Client: My target is a winged helix-turn-helix DNA-binding protein from Halobacteria, possibly just one domain of it, and I have an 88-residue minibinder. Where does the binder sit?

Target: MRQRADWMSYPADDTILELLRDYGNLTPSAIESLGGPSKSWAQNRLPVLARYGMVGRIHRGLYYISTLGVGYLDEHVDATELSERDEPLGPEDRPEFVYVTDNDE

Starting binder: MSPEEKKREGQAQIKNVFYGNLRAYERGKSESVAEMMMSETYVYLKLYATEEELIEMIKEVAEKAGFSEETTETVIRVLKKVVKADEQ

Co-folded model of the target and the binder:
Amino acid sequence: MRQRADWMSYPADDTILELLRDYGNLTPSAIESLGGPSKSWAQNRLPVLARYGMVGRIHRGLYYISTLGVGYLDEHVDATELSERDEPLGPEDRPEFVYVTDNDE
Amino acid sequence: MSPEEKKREGQAQIKNVFYGNLRAYERGKSESVAEMMMSETYVYLKLYATEEELIEMIKEVAEKAGFSEETTETVIRVLKKVVKADEQ
């Protein structure tokens, strides 16, 4: 079972992270269109996830999942142990994305 | 960071954007979602690449990730539509 923290919103934050893992990077509107939380709710949650280092931002409104975010989803990272970052992760912090993973060996 | 380094970094991120667009259409088959996603990201995309470069990037990502020809052609058509709308 994933180890959620009190600052997280369930199930919205988990769903946002799962969509970002599946699609690489998304805006709040895209998150809603793909079956996630509403645009306005995603707009409120993404900055919180960014403050705790679970997501990073490429451009205003465009987010990706960080290594910590993936670790949380995979039960390798305990969200209660995360601290707020002084500055959110940026494009240069993005984990290497290998977009040939779903159907390749 | 030099202008050339900024362009290279931006173009690497564009390929990640296109993976998301291609995957969304391949899974959902909704042209309206594809158009919304492309339209919202085109403000960023146009800073780093020409339309021709963007089309080539879509083809490269689709080939490497194994997306169908239908999906590839649809996303390219959507890009062209968004580019034309932006020129107005």

Consultant: Mainly through its first two helices, it covers a site that includes target D22 and Y23, the stretch from T27 to S33, strand residues I58 and H59, and R94 and Y99 in a loop. All structures and outcomes here are computed predictions, with no experimental check. We compare each variant with the best design so far, the reference.

Client: Can the V43D variant out-bind the starting design?

Consultant: Yes, it is predicted to. V43, on binder helix 2, has no steady target contact, whereas D43 forms a salt bridge with target R60. Pairing that positive charge probably explains the gain. Binder Q13 also gains a hydrogen bond to target N25, and binder V17 settles against target L62. V43D is carried forward.

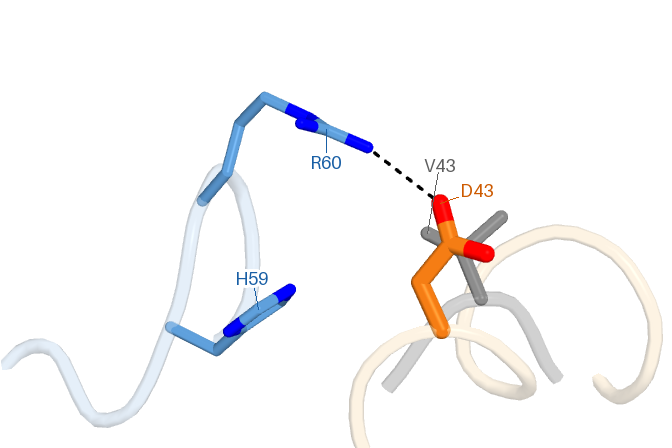
V43D beside target H59 and R60, with the old side chain gray, the new one orange and target residues blue. Dashes in these pictures mark polar contacts in a single prediction; the discussion ignores those that don't recur across predictions.

Client: Up, down, or flat: binding after R23P with Y44S?

Consultant: Far down, in the prediction. In the reference, R23 on helix 1 makes a salt bridge with target D22, hydrogen bonds to its backbone and leans on target Y23. Y44 on helix 2 covers target I58, H59 and L62. The variant cannot be placed reliably on the target. Proline may distort the helix, and serine is too small to replace an aromatic ring, but their effects cannot be separated here.

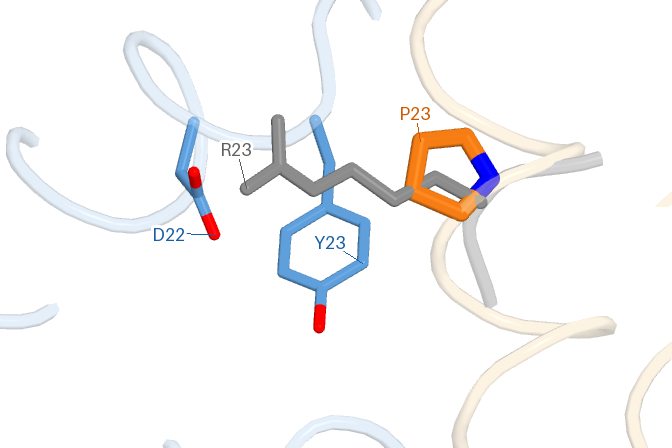
R23P near target D22 and Y23, with the variant laid onto the reference's pose.

Client: I need a binder at least as good as the reference. Does V17F with A24L clear that bar?

Consultant: No, it is predicted to fall far short. Both positions are on helix 1, where V17 rests on target L62 and A24 grazes target Y23 and L34. No dependable complex emerges for the variant. Both substitutions add bulk, so crowding at either position is plausible.

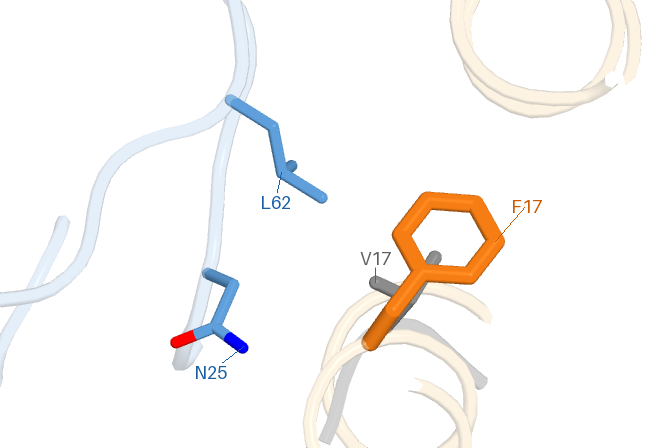
V17F with target N25 and L62.

Client: I'm thinking about E40Q. Is it worth it?

Consultant: Probably not; binding is predicted to fall. E40 on helix 2 hydrogen bonds to target T27 and S29. Glutamine keeps the bond to T27 and lies against it, but loses S29. A carboxylate, with both oxygens accepting hydrogen bonds, seems to suit these hydroxyl-bearing residues better than a neutral amide.

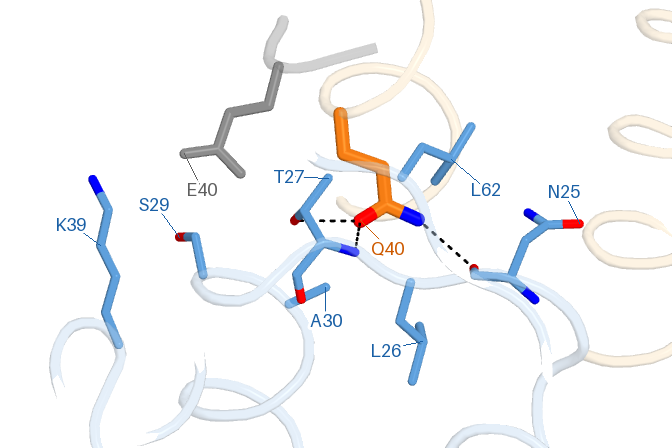
E40Q among target residues including T27, S29 and K39.

Client: Can E40I, at the same position, out-bind the reference?

Consultant: No, its predicted binding is far weaker. Isoleucine's side chain cannot hydrogen bond to target T27 or S29, and the binder's placement becomes uncertain. Together with glutamine's smaller loss, this suggests that the more of these bonds are removed, the greater the cost.

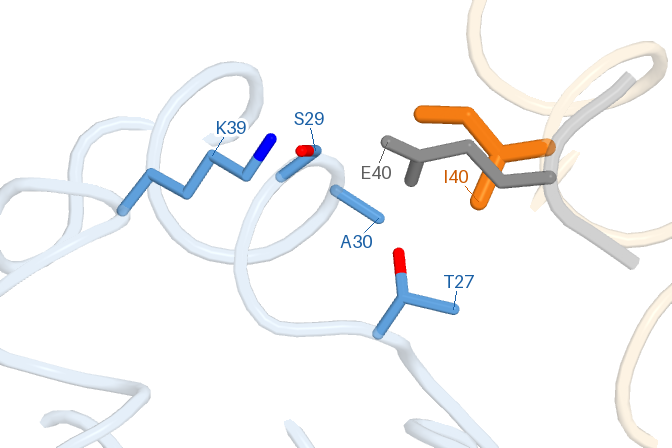
E40I with target T27, S29, A30 and K39.

Client: Does binding go up, down, or stay flat after E9I?

Consultant: Up, by a large predicted margin. E9 on helix 1 holds a negative charge close to target E92, which is also negative. Isoleucine instead nestles against target P91 and E92. It probably both relieves repulsion and supplies a nonpolar surface for the proline ring. The reference now carries V43D and E9I.

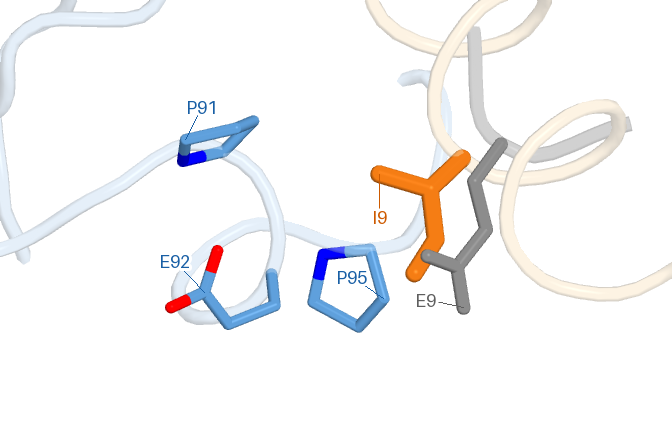
E9I beside target P91, E92 and P95.

Client: Does K15R with N16M at least match the reference?

Consultant: No, it is expected to bind far less well. Both lie on helix 1, and position 15 has no steady target contact with either side chain. N16 makes a backbone-to-backbone hydrogen bond with target N25 and fits against target N25, R94 and F97. M16 lies against target R94, V98 and Y99 instead. Binder Q13 also loses its bonds to target N25, although binder V17 gains one through the backbone. Methionine may be shifting the helix, but this pair alone cannot establish that.

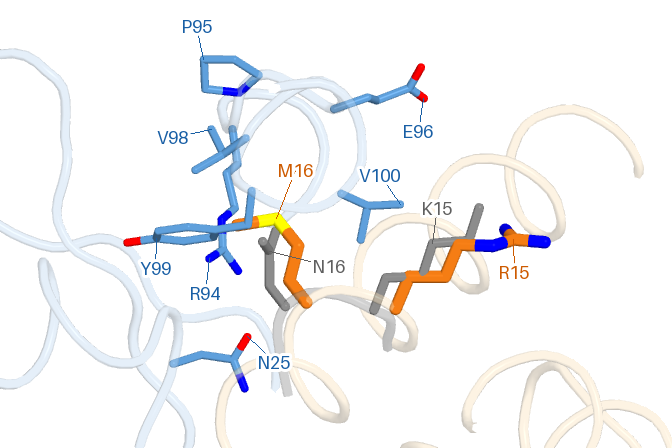
N16M and K15R with target residues including N25, R94, V98 and Y99.

Client: Is K64L worth making?

Consultant: Not for binding; no real change is expected. K64 on helix 3 only brushes target Y99, while leucine sits against the ring. Binder V61 also meets that tyrosine, and binder Y19 meets target F97. These nonpolar contacts look reasonable but bring no clear advantage, so the reference stays.

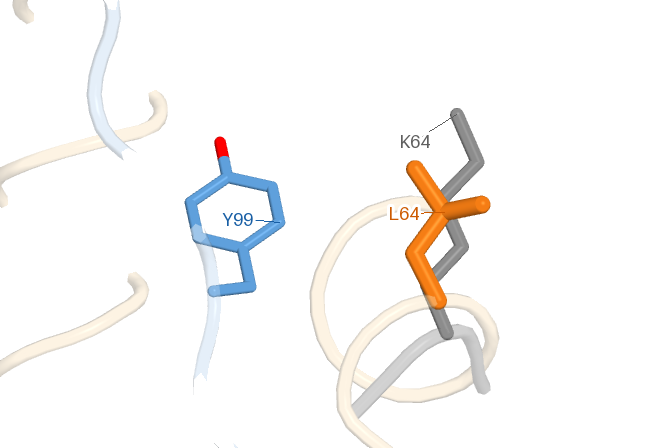
K64L next to target Y99.

Client: Can I9V with R23L out-bind the reference?

Consultant: No, the prediction is a tie. On helix 1, valine preserves the packing against target P91 and E92. Leucine loses arginine's hydrogen bond to the backbone of target D22 but still touches target Y23. Retaining the packing may be enough at both positions. Neither substitution is kept.

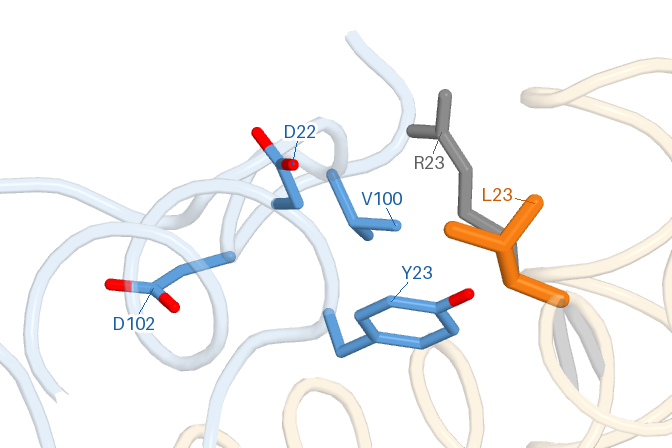
R23L with target D22, Y23, V100 and D102.

Client: Up, down, or flat after L45M?

Consultant: Flat, as computed. Neither leucine nor methionine at this helix 2 position steadily touches the target, and both are hydrophobic and similar in size. Binder T41 picks up a contact with target L62 without evident benefit. L45 stays.

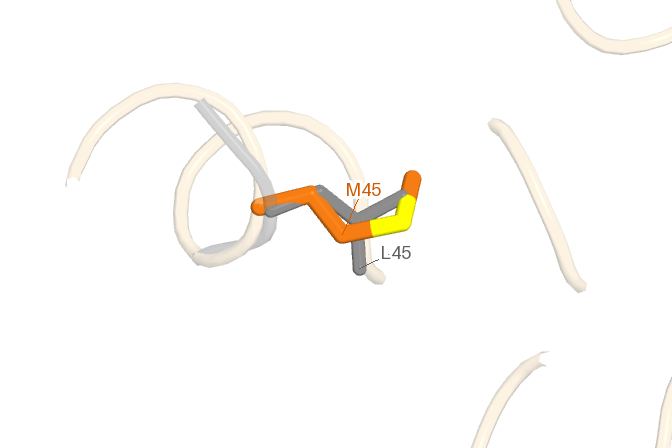
L45M, with no target residue close enough to be drawn.

Client: I need to match the reference or beat it. Does A24F with M37R manage that?

Consultant: No, predicted binding drops sharply. A24 on helix 1 lies at the fringe of target Y23 and L34, and M37 on helix 2 rests on target A30. The variant has no trustworthy bound arrangement. Phenylalanine may be too large, or arginine may bring charge into a nonpolar contact, or both.

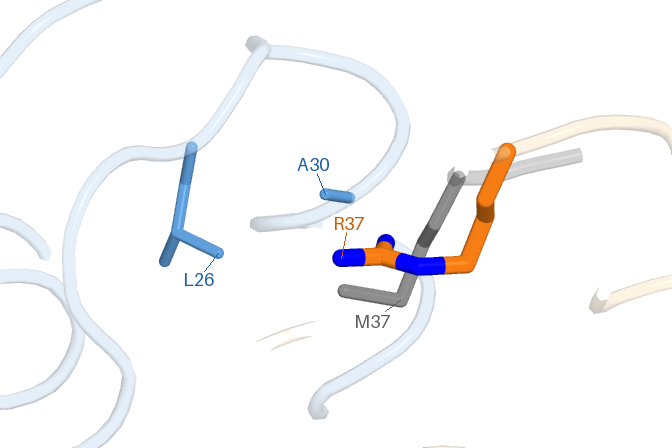
M37R near target L26 and A30.

Client: I'm considering A65K. Is it worthwhile?

Consultant: Not for binding, which is predicted to stay about level. A65 on helix 3 sits against target Y99, while lysine only skims target Y99, V100 and D104, forming no salt bridge with the aspartate. Binder K29, in a loop, gains contacts with target S33 and L34, but there is no net gain and the reference stands.

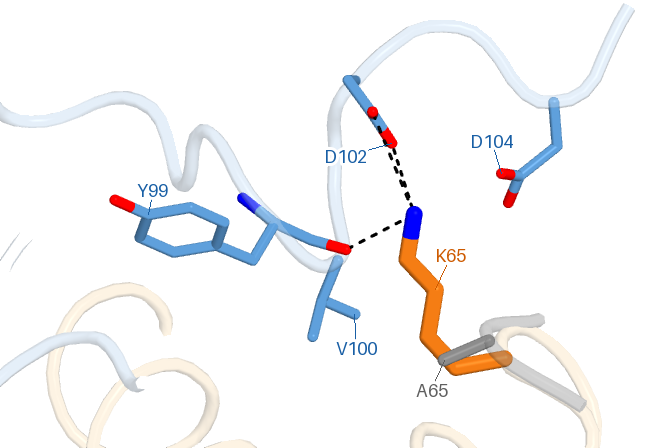
A65K with target Y99, V100, D102 and D104.

Client: Can Q13F with N16A out-bind the reference?

Consultant: No, they are predicted to tie. On helix 1, F13 gives up glutamine's side-chain hydrogen bond to target N25, keeps contact with target I58 and R94, and adds target Y64 and P91. A16 loses target R94 and F97 but stays against N25. Both positions retain their backbone hydrogen bonds to that residue, which may be why this pair is tolerated while the one containing N16M is not. Gains and losses could also be cancelling. Neither is adopted.

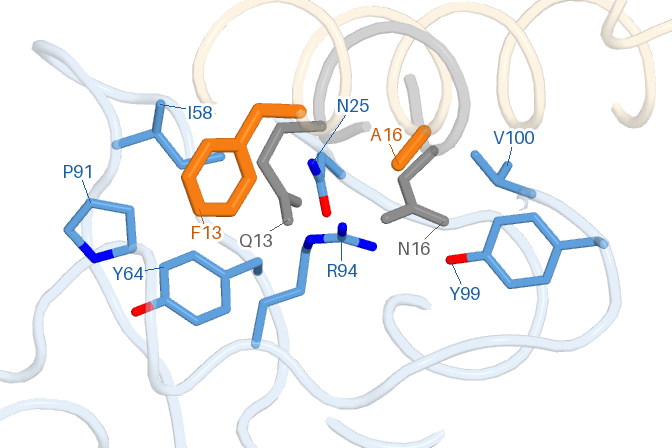
Q13F and N16A with target residues including N25, I58, Y64, P91 and R94.

Client: Is R8K with K15R at least as good as the reference?

Consultant: Yes, it is predicted to match it, though it does not replace it. On helix 1, position 8 has no steady target contact before or after, and R15 only just reaches target Y99. Both substitutions preserve positive charge. Since K15R is tolerated here, N16M is the likelier cause of the earlier loss.

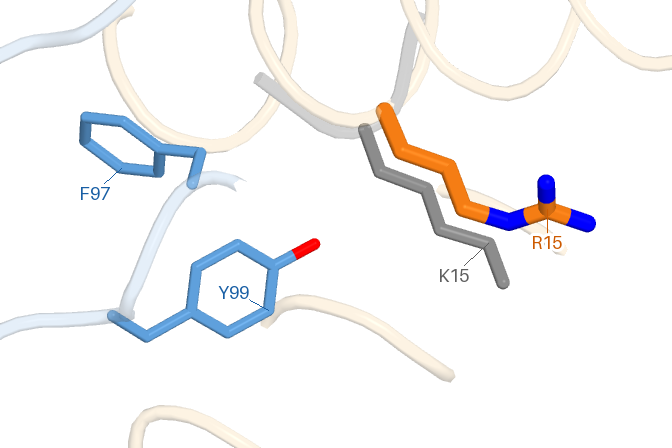
K15R near target F97 and Y99.

Client: Does R23E with M37R clear the same bar?

Consultant: No, it falls far short in the prediction. Binder R23's contacts with target D22 and Y23, and binder M37's with target A30, give way to a complex too uncertain to interpret. Glutamate could repel target D22. M37R appears in both this and an earlier much poorer variant, which makes it suspect, but neither isolates it.

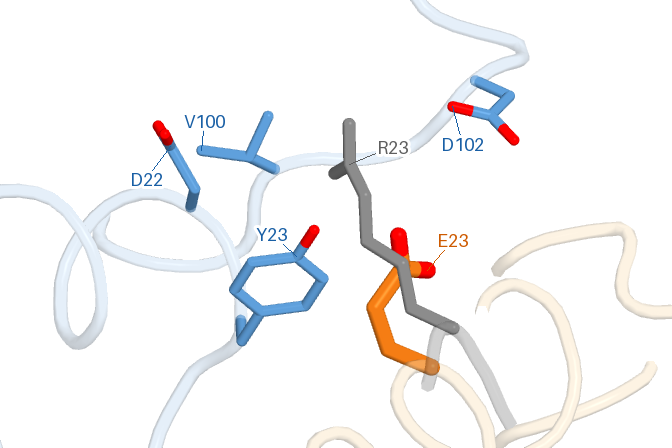
R23E with target D22, Y23, V100 and D102.

Client: I'm thinking about N21I with K64L. Worth it?

Consultant: Probably, yes. A gain in binding is predicted. Position 21 on helix 1 has no steady target contact as either residue, and position 64 trades a glancing contact with target Y99 for one with target F97. Elsewhere, binder N16 and K29 gain hydrogen bonds to the backbones of target E96 and S33, respectively. Since K64L alone ties, N21I seems to matter, by itself or together with the leucine. Its own contacts do not explain why. Both are kept.

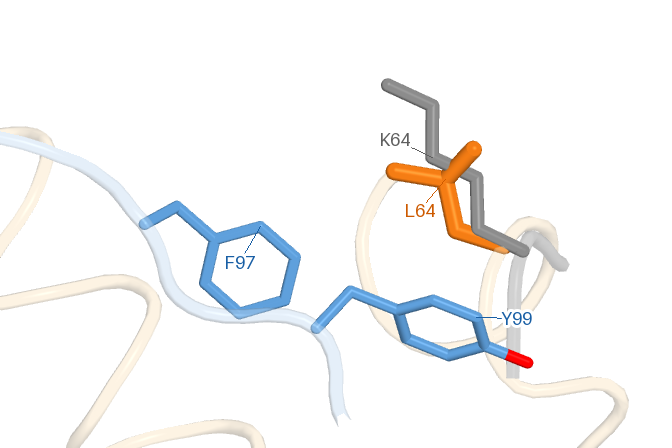
K64L beside target F97 and Y99.

Client: Which design is best overall?

Consultant: The one carrying E9I, N21I, V43D and K64L. It is predicted to bind far better than the start, with a confidently modelled interface.

Its sequence: MSPEEKKRIGQAQIKNVFYGILRAYERGKSESVAEMMMSETYDYLKLYATEEELIEMIKEVAELAGFSEETTETVIRVLKKVVKADEQ

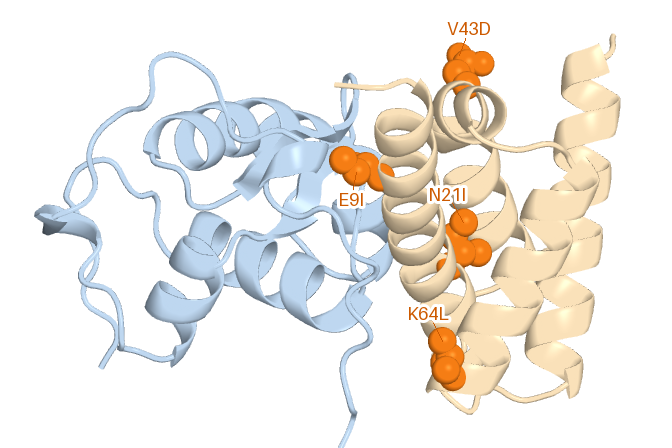
The whole final complex, with the target pale blue, the binder pale orange and side chains that differ from the start as orange spheres.

Client: So what does this target want from a binder?

Consultant: The predictions favor an interface carried by binder helices 1 and 2. On helix 1, they favor a branched nonpolar residue at position 9, against target P91 and E92. Positions 13 and 16 appear to need side chains that preserve the backbone bonds to target N25, as glutamine with asparagine or phenylalanine with alanine do. Position 23 seems to want a side chain that lies against target Y23, such as arginine or leucine.

On helix 2, they favor glutamate at 40 for target T27 and S29, and aspartate at 43, near target R60, although that salt bridge is not a steady feature of the final complex. The best design also retains M37 against target A30 and Y44 over target I58, H59 and L62. Isoleucine at 21 with leucine at 64 is favored for reasons that remain unclear.

The predictions argue against an acid at binder position 9, losing the carboxylate at 40 and, probably, methionine at 16. Proline or glutamate at 23, bulkier residues at 17 or 24, arginine at 37 and serine at 44 also look best avoided, though that evidence comes only from paired substitutions.